Substitutions at the interface of an antibody Fv with DddL

The starting design was an antibody Fv modelled across loops and neighbouring helices of DddL, a putative dimethylsulfoniopropionate lyase from Cereibacter sphaeroides. All structures and changes in binding described here were predicted, not measured.

Target sequence: MHSLSERVEQLRLNDCPDWLYLLHEFDALYRQGSDGGSRPIRTHRKRVRDSLALIVEANPAVNDRPPEVKPVTAHLGRALDLGERGAVQGMSRALARVAGRLTWEYGYEKVPKALARKYAYCEILGPRGPICAERLILGFVLFAPSTTYPQHSHKDIEESYISVAGAWSENDAAVHAPGSLILNRPGLEHRITTGDLSPCLLAYAWTGSEERLNQPGMKLSSPRKARIEKGI

Starting design: VH: EVQLVQSGAEVKKPGESLKISCKASGYSFTYYWINWVRQMPGKGLEWMGRIYPGDSDTNYAGKFKDQVTISADKSISTAYLQWSSLKASDTAMYYCARLYDSWGYFDYWGQGTLVTVSS VL: DIQMTQSPSSLSASVGDRVTITCRASQDISNYLNWYQQKPGKAPKLLIYEASNLETGVPSRFSGSGSGTDFTFTISSLQPEDIATYYCQQYDNRPYTFGQGTKVEIK

The two are predicted to dock like this:
Amino acid sequence: MHSLSERVEQLRLNDCPDWLYLLHEFDALYRQGSDGGSRPIRTHRKRVRDSLALIVEANPAVNDRPPEVKPVTAHLGRALDLGERGAVQGMSRALARVAGRLTWEYGYEKVPKALARKYAYCEILGPRGPICAERLILGFVLFAPSTTYPQHSHKDIEESYISVAGAWSENDAAVHAPGSLILNRPGLEHRITTGDLSPCLLAYAWTGSEERLNQPGMKLSSPRKARIEKGI
Amino acid sequence: EVQLVQSGAEVKKPGESLKISCKASGYSFTYYWINWVRQMPGKGLEWMGRIYPGDSDTNYAGKFKDQVTISADKSISTAYLQWSSLKASDTAMYYCARLYDSWGYFDYWGQGTLVTVSS
Amino acid sequence: DIQMTQSPSSLSASVGDRVTITCRASQDISNYLNWYQQKPGKAPKLLIYEASNLETGVPSRFSGSGSGTDFTFTISSLQPEDIATYYCQQYDNRPYTFGQGTKVEIK
């Protein structure tokens, strides 16, 4: 007998108020600034919100994953405290309600040793669950203080990050406030740098082809190699 | 402003080779997929395949795989559609189109290249 | 491959009429559907992306709706310049596929 039980009903999103609350906070994050920003940013925000609305309406399966921690998750409590005092406090409260159930991971085959102690991410909604979806991935990335995280464009995926807590900058530019969005667009390199005093928590979204989202294959590039490495 | 300019109309005989072109301007050519779409006379639109010029990654619809070759020359911002041996059934209008950002819709189209293959 | 079936294949309507075209996907494609207009001798032109979003510069008489497998395109008040063939196109999965087209004419 390999199933949990035929008598135990499949958990669905509507049976899971804490997960549903978290998804409503994701919708709120992506609603902010919908009339502002560049056309690519407005289009991306709407795409995420529309896809999330369709997924929520479908009452998807919820399959809990075993909780997992990483070295950086020692900062999670502090990040949530910071977020609760900030502009996006609803998200921090929603995440806190499920914090003990999160599966933190690196997600890719190889993580540079410089980053292994400084970041991790968790999927909230996507092909791996816990909230099952095929056409959208939502989650969180947690950074330690004084972290530099290089990004590169994905040819089949749109990727965005929105600050929930902590100070960060894009490409060594001005510090971004909570609620600000980075869109990882073709032809632009994005480098996230976090402040020295507190951890940084970002929400993320991926949209793209179903094939790519099931096996995203993202690779971290060293800053030295970013310009010479082939796309993917 | 983004433009896709295709090579001129072609009149060919069965068995001949052909390479038609799509020259892009007004954007960073290597960062956007270029797609090829066929329209047979009096018929609808068919997606043939695409190329990512930055790394030459290509994808084909099954019916066109091994029937045509899609390529690009990033030094001159040009994508190509190529036949090694034309058939009369290849008579059609051929469009190139740019994929919006990383994924979505075709936001810019070339003017089309009419290929006529007759004995 | 995802089949896209449009209805009707052609229609005639008077100026000012409401025109409705439907598109059905052979499987759930979420809202990953576009509508294009093609006038004779011209390349297709994007009107609506992601089922319901109006492209910049497209008149507000054009609209789209639907999700899953059933989608609708509407011209609220047909104008003479709207004579064209209209295509739906899905981009949920490769190969990307178009409906067979709907030719719209003026009576």

Binder residues are marked HC (heavy chain) or LC (light chain), and unmarked residues are the target's. Numbering is sequential along each chain.

The HC surrounded K155 with aromatic and acidic side chains and placed HC S102 against H154 and I157. The LC mainly offered complementary charges, forming salt bridges with R39, R47, R135 and E211. Each variant was built on and compared with the best design so far, called the reference.

Predicted binding improved after HC Y31S+S102H with LC E50D+N93K. HC H102 kept the serine's hydrogen bond to the H154 backbone, added one to the N184 backbone, and lay against H154 through E158 and P186. HC S31 bonded to the G187 backbone, LC D50 preserved the salt bridge to R47, and LC K93 turned a hydrogen bond with E210 into a salt bridge. No substitution could be credited alone, and all four entered the reference.

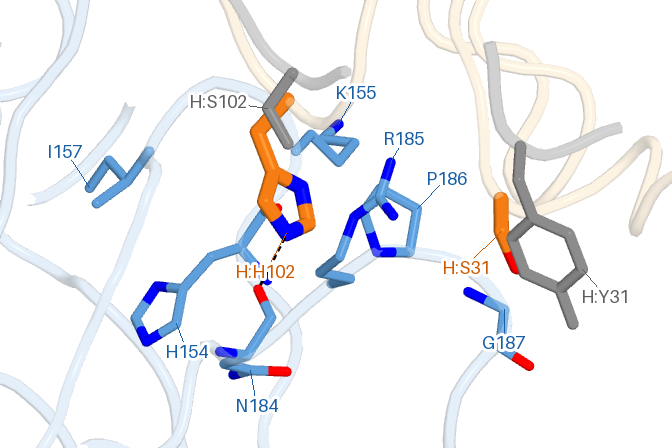
HC S102H+Y31S near H154, I157, N184, P186 and G187, with old side chains gray, new ones orange and target residues blue. Each close-up shows one of several predicted models, with close polar atoms joined by dashes; the text follows the consensus of the predictions, so the two can differ.

With HC H102S and LC K93N+Y96W swapped in, the Fv became a far weaker binder in the prediction. The reversions removed the histidine set among the target loops and the lysine paired with E210, while LC Y96 had made no consistent contact. The variant could not be placed reliably on the target, so no new contacts were available to explain the loss.

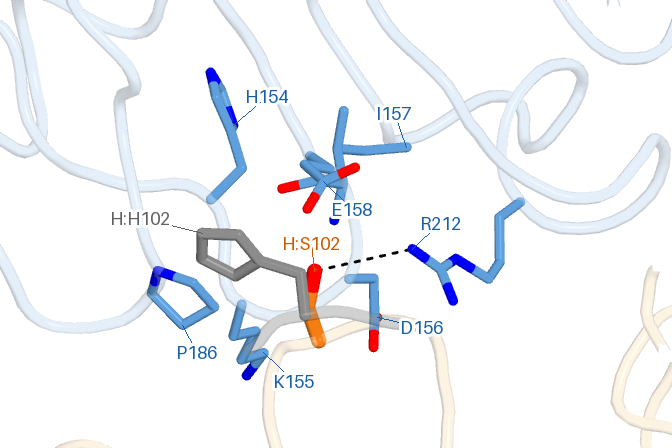
HC H102S, shown with H154 through E158, P186 and R212.

The effect of LC S30W+N53R+K93N was a looser predicted hold. LC W30 extended beyond R135 to S51, L54 and I55, and LC R53 stayed against K46, but LC N93 lost the salt bridge to E210. That loss, or an arginine placed beside a lysine, may have outweighed the added packing.

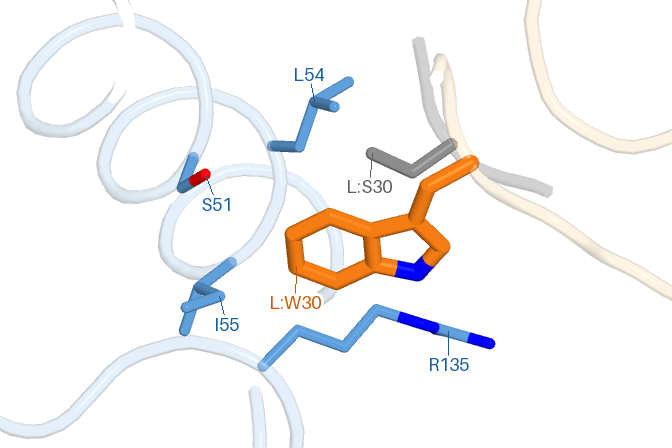
LC S30W beside S51, L54, I55 and R135.

The HC R50N variant was predicted to bind more tightly than the reference, and replaced it. The arginine had formed a salt bridge with D156, whereas the asparagine found no lasting partner, and the bridge from LC K93 to E210 also disappeared. The contacts did not explain this gain.

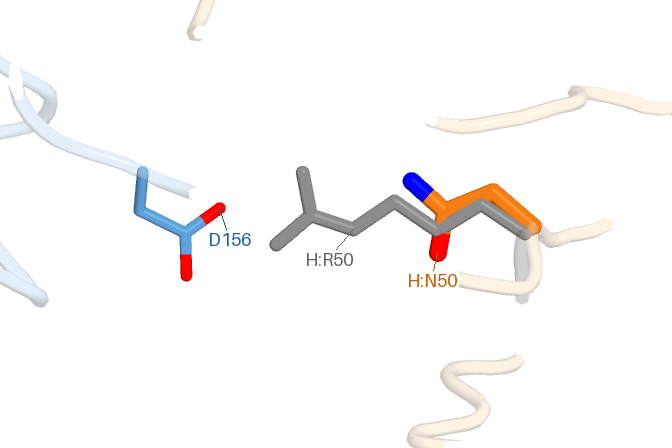
HC R50N, shown with D156.

HC H102N with LC N53R+K93N was expected to weaken binding greatly. HC N102 kept hydrogen bonds to the I157 and N184 backbones but lost the one to H154, along with packing on D156 and E158. LC R53 brought a positive charge close to K46, and LC position 93 only grazed the target before and after. Repulsion and a less complete fit against the loops may both have contributed.

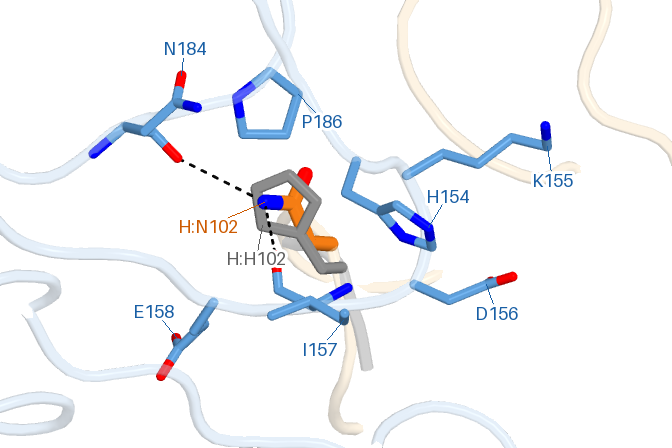
HC H102N among H154 through E158, N184 and P186.

Computed binding fell sharply after HC W33T+Y52Q with LC E55Q. Both aromatic rings had rested against K155, HC W33 had also bonded to D156 and the K155 backbone, and LC E55 had paired with R39. No dependable pose emerged for the variant. Some of these contacts were probably important, although their contributions could not be separated.

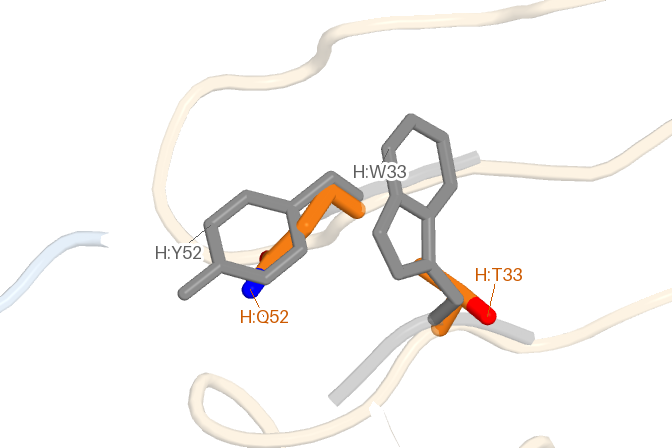
HC W33T+Y52Q, with the old binder laid onto the new pose and no target residue near enough to draw.

Introducing HC Y100W+H102S with LC S30W gave a weaker predicted binder. HC W100 met R39 and P40, where the tyrosine had made only glancing contact, and LC W30 again covered S51, L54 and I55. HC S102, however, lacked the histidine's hydrogen bonds to the target backbone, and HC S31 lost contact with P186 and G187. The added aromatic surface apparently did not compensate.

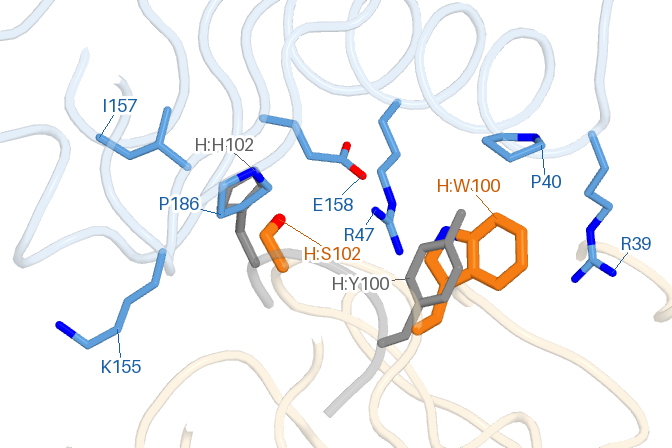
HC H102S+Y100W near R39, P40, R47, K155, I157, E158 and P186.

HC Y100W+H102S+Y105H with LC S52D left the modelled hold neither tighter nor looser, and the reference was retained. HC W100 lay against R39, P40 and T43, HC S102 bonded to the E158 backbone in place of the histidine's partners, and HC H105 lost the hydrogen bond to R39. LC D52 gained a salt bridge to K46, though near the target's own D50, and LC K93 paired with E210 again. Gains and losses seemed to cancel.

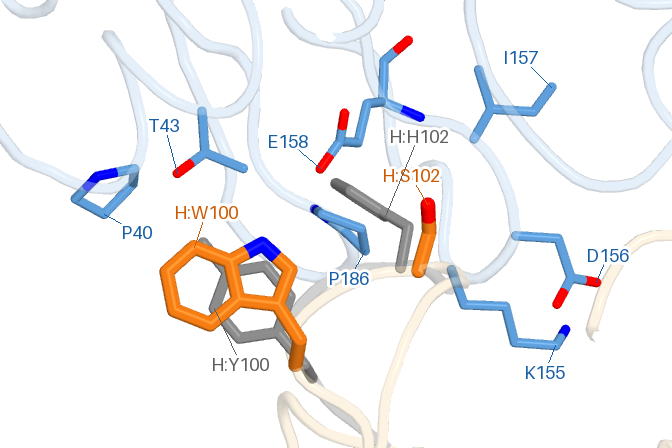
HC H102S+Y100W near P40, T43, K155 through E158 and P186.

Compared with the reference, the variant carrying HC N50R+H102N and LC S30W+N31Y was predicted to bind far more tightly, and all four substitutions were carried forward. LC N31 had scarcely reached the target, whereas LC Y31 lay along helical residues R47, D50, S51 and L54 and hydrogen-bonded to S51 and the R47 backbone. Beside it, LC W30 covered S51, L54 and I55. HC R50 restored the bridge to D156, and HC N102 bonded to the backbones of H154, D156 and I157.

Broad aromatic rings suit exposed leucine and isoleucine, and tyrosine adds a hydroxyl for polar neighbours. Since LC W30 and HC N102 had both appeared in poorer variants, and removing HC R50 had helped, LC Y31 or its pairing with the tryptophan was a plausible source of the gain. No variant isolated it.

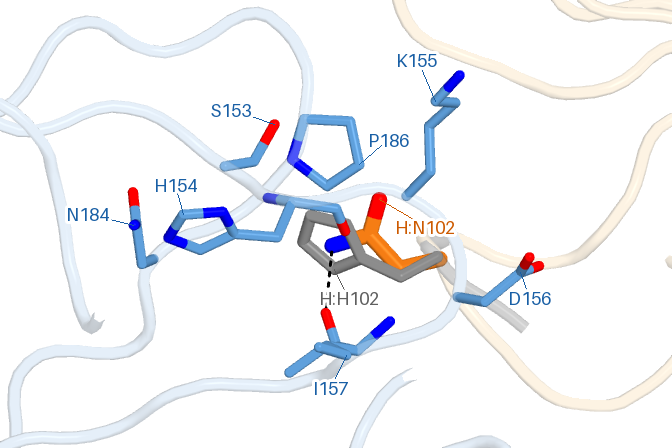
HC H102N beside S153 through I157, N184 and P186.

Predicted binding was reduced after LC W30Y+N53R+K93N. The smaller ring of LC Y30 no longer reached S51, LC R53 lost the asparagine's hydrogen bond to K46, and LC N93 gave up the bridge to E210. Any of these losses could have contributed.

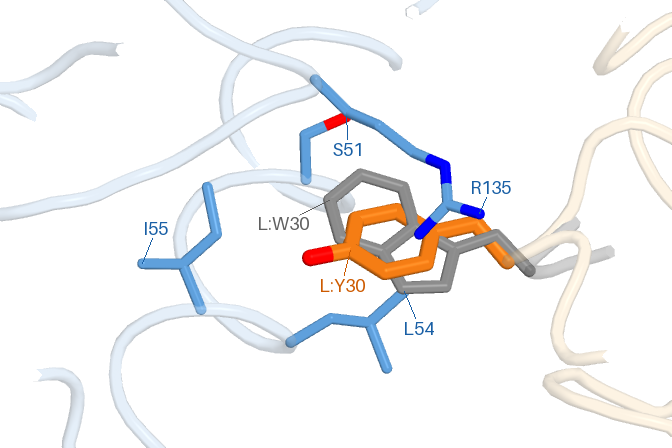
LC W30Y, shown with S51, L54, I55 and R135.

With LC D28Q+Y32Q+Y49M in place, the Fv was modelled as a weaker binder. The framework residue LC Y49 had rested on R39 and T43 and hydrogen-bonded to the latter, while methionine, lacking both ring and hydroxyl, only brushed them. LC Q28 lost a backbone hydrogen bond to R135, and LC Q32 lost the tyrosine's marginal contacts. The bridge from HC D101 to R185 also disappeared, suggesting effects beyond the substituted sites.

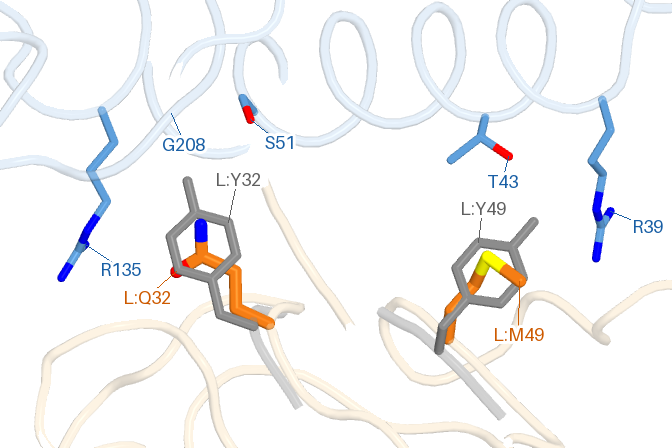
LC Y49M+Y32Q, shown with R39, T43, S51, R135 and G208.

LC D92Q had no clear effect on the predicted hold and was not kept. The aspartate had paired with R135 while sitting near the like-charged E210. Glutamine lay against R135 and hydrogen-bonded to E210, probably an even trade of lost attraction for relieved repulsion.

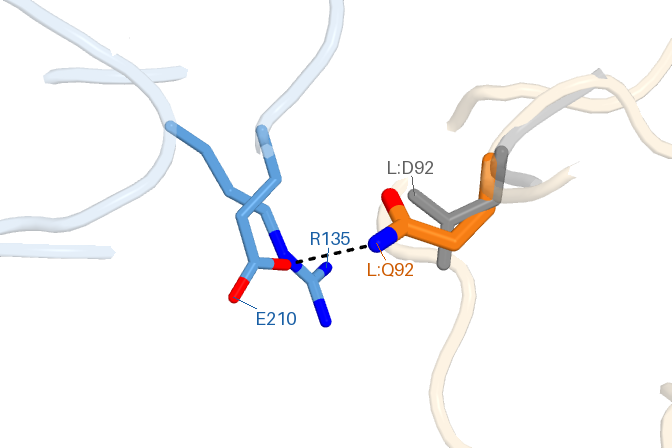
LC D92Q near R135 and E210.

The variant with HC Y100W and LC W30S+K93N was computed to bind far more weakly than the reference. HC W100 made firmer contact with P40, T43 and R47, but LC S30 left S51, L54 and I55 uncovered, and LC N93 lost the E210 bridge. HC W33 also lost contact with D156. These losses appeared to dominate.

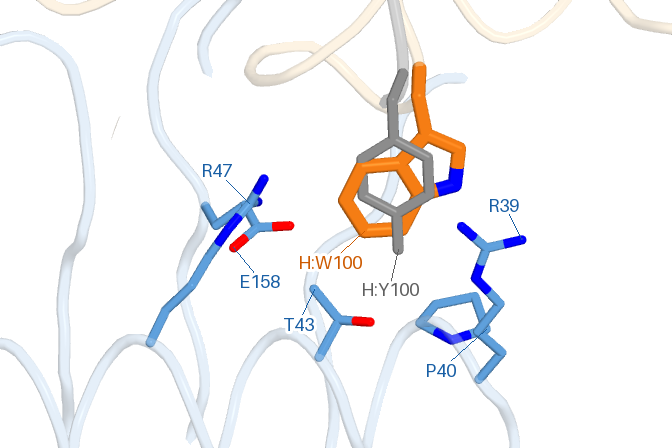
HC Y100W among R39, P40, T43, R47 and E158.

HC G104N with LC K93N+Y96W was expected to weaken binding severely. HC N104 pressed against R47, which the glycine had hardly touched, while HC N102 lost its hydrogen bonds to H154 and D156. The E210 bridge was again absent, and LC W96, like the tyrosine, made no stable target contact. Added bulk may have disturbed the shape of CDR-H3.

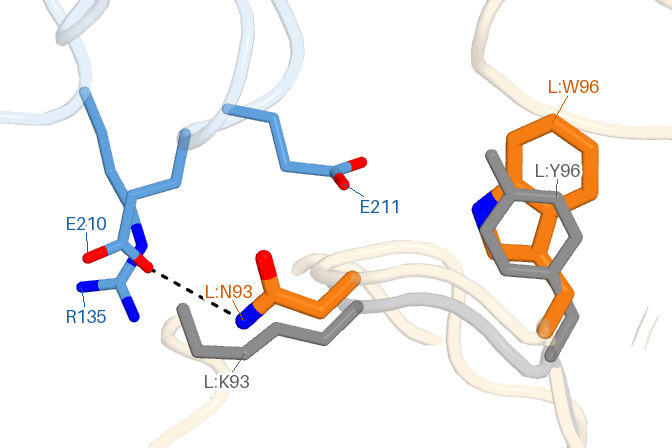
LC K93N+Y96W, shown with R135, E210 and E211.

The best design overall differed from the start by HC Y31S+S102N and LC S30W+N31Y+E50D+N93K. It was predicted to bind far more strongly than the starting Fv, with a confidently modelled interface.

Final design: VH: EVQLVQSGAEVKKPGESLKISCKASGYSFTSYWINWVRQMPGKGLEWMGRIYPGDSDTNYAGKFKDQVTISADKSISTAYLQWSSLKASDTAMYYCARLYDNWGYFDYWGQGTLVTVSS VL: DIQMTQSPSSLSASVGDRVTITCRASQDIWYYLNWYQQKPGKAPKLLIYDASNLETGVPSRFSGSGSGTDFTFTISSLQPEDIATYYCQQYDKRPYTFGQGTKVEIK

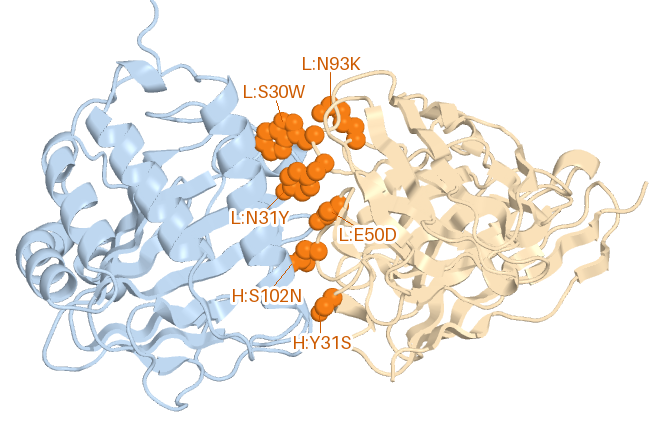
The whole final complex, with the target pale blue, the binder pale orange and side chains that differ from the start as orange spheres.

Taken together, the predictions favored a binder that engaged both the target's loops and its helical face, although most evidence came from combined substitutions. On the helix from R47 to I55, they favored large aromatics, LC W30 together with LC Y31. At the loops, they favored asparagine or histidine at HC 102, depending on context, to bond with the target backbone, with HC S31 near G187 and HC W33, HC Y52, HC D55 and HC D57 around K155. Complementary charges completed the interface, with LC D50 facing R47, LC E55 facing R39, LC K93 facing E210 and LC R94 facing E211. The salt bridges of HC R50 and LC D92 appeared dispensable.

Every variant that returned LC K93 to asparagine or placed arginine at LC 53, beside K46, fared worse. The predictions also disfavored combinations that removed the rings of HC W33, HC Y52 or LC Y49, or enlarged HC G104 or LC Y96. Extra contact was not sufficient in itself, since HC W100 consistently packed more closely yet never appeared in an improved variant.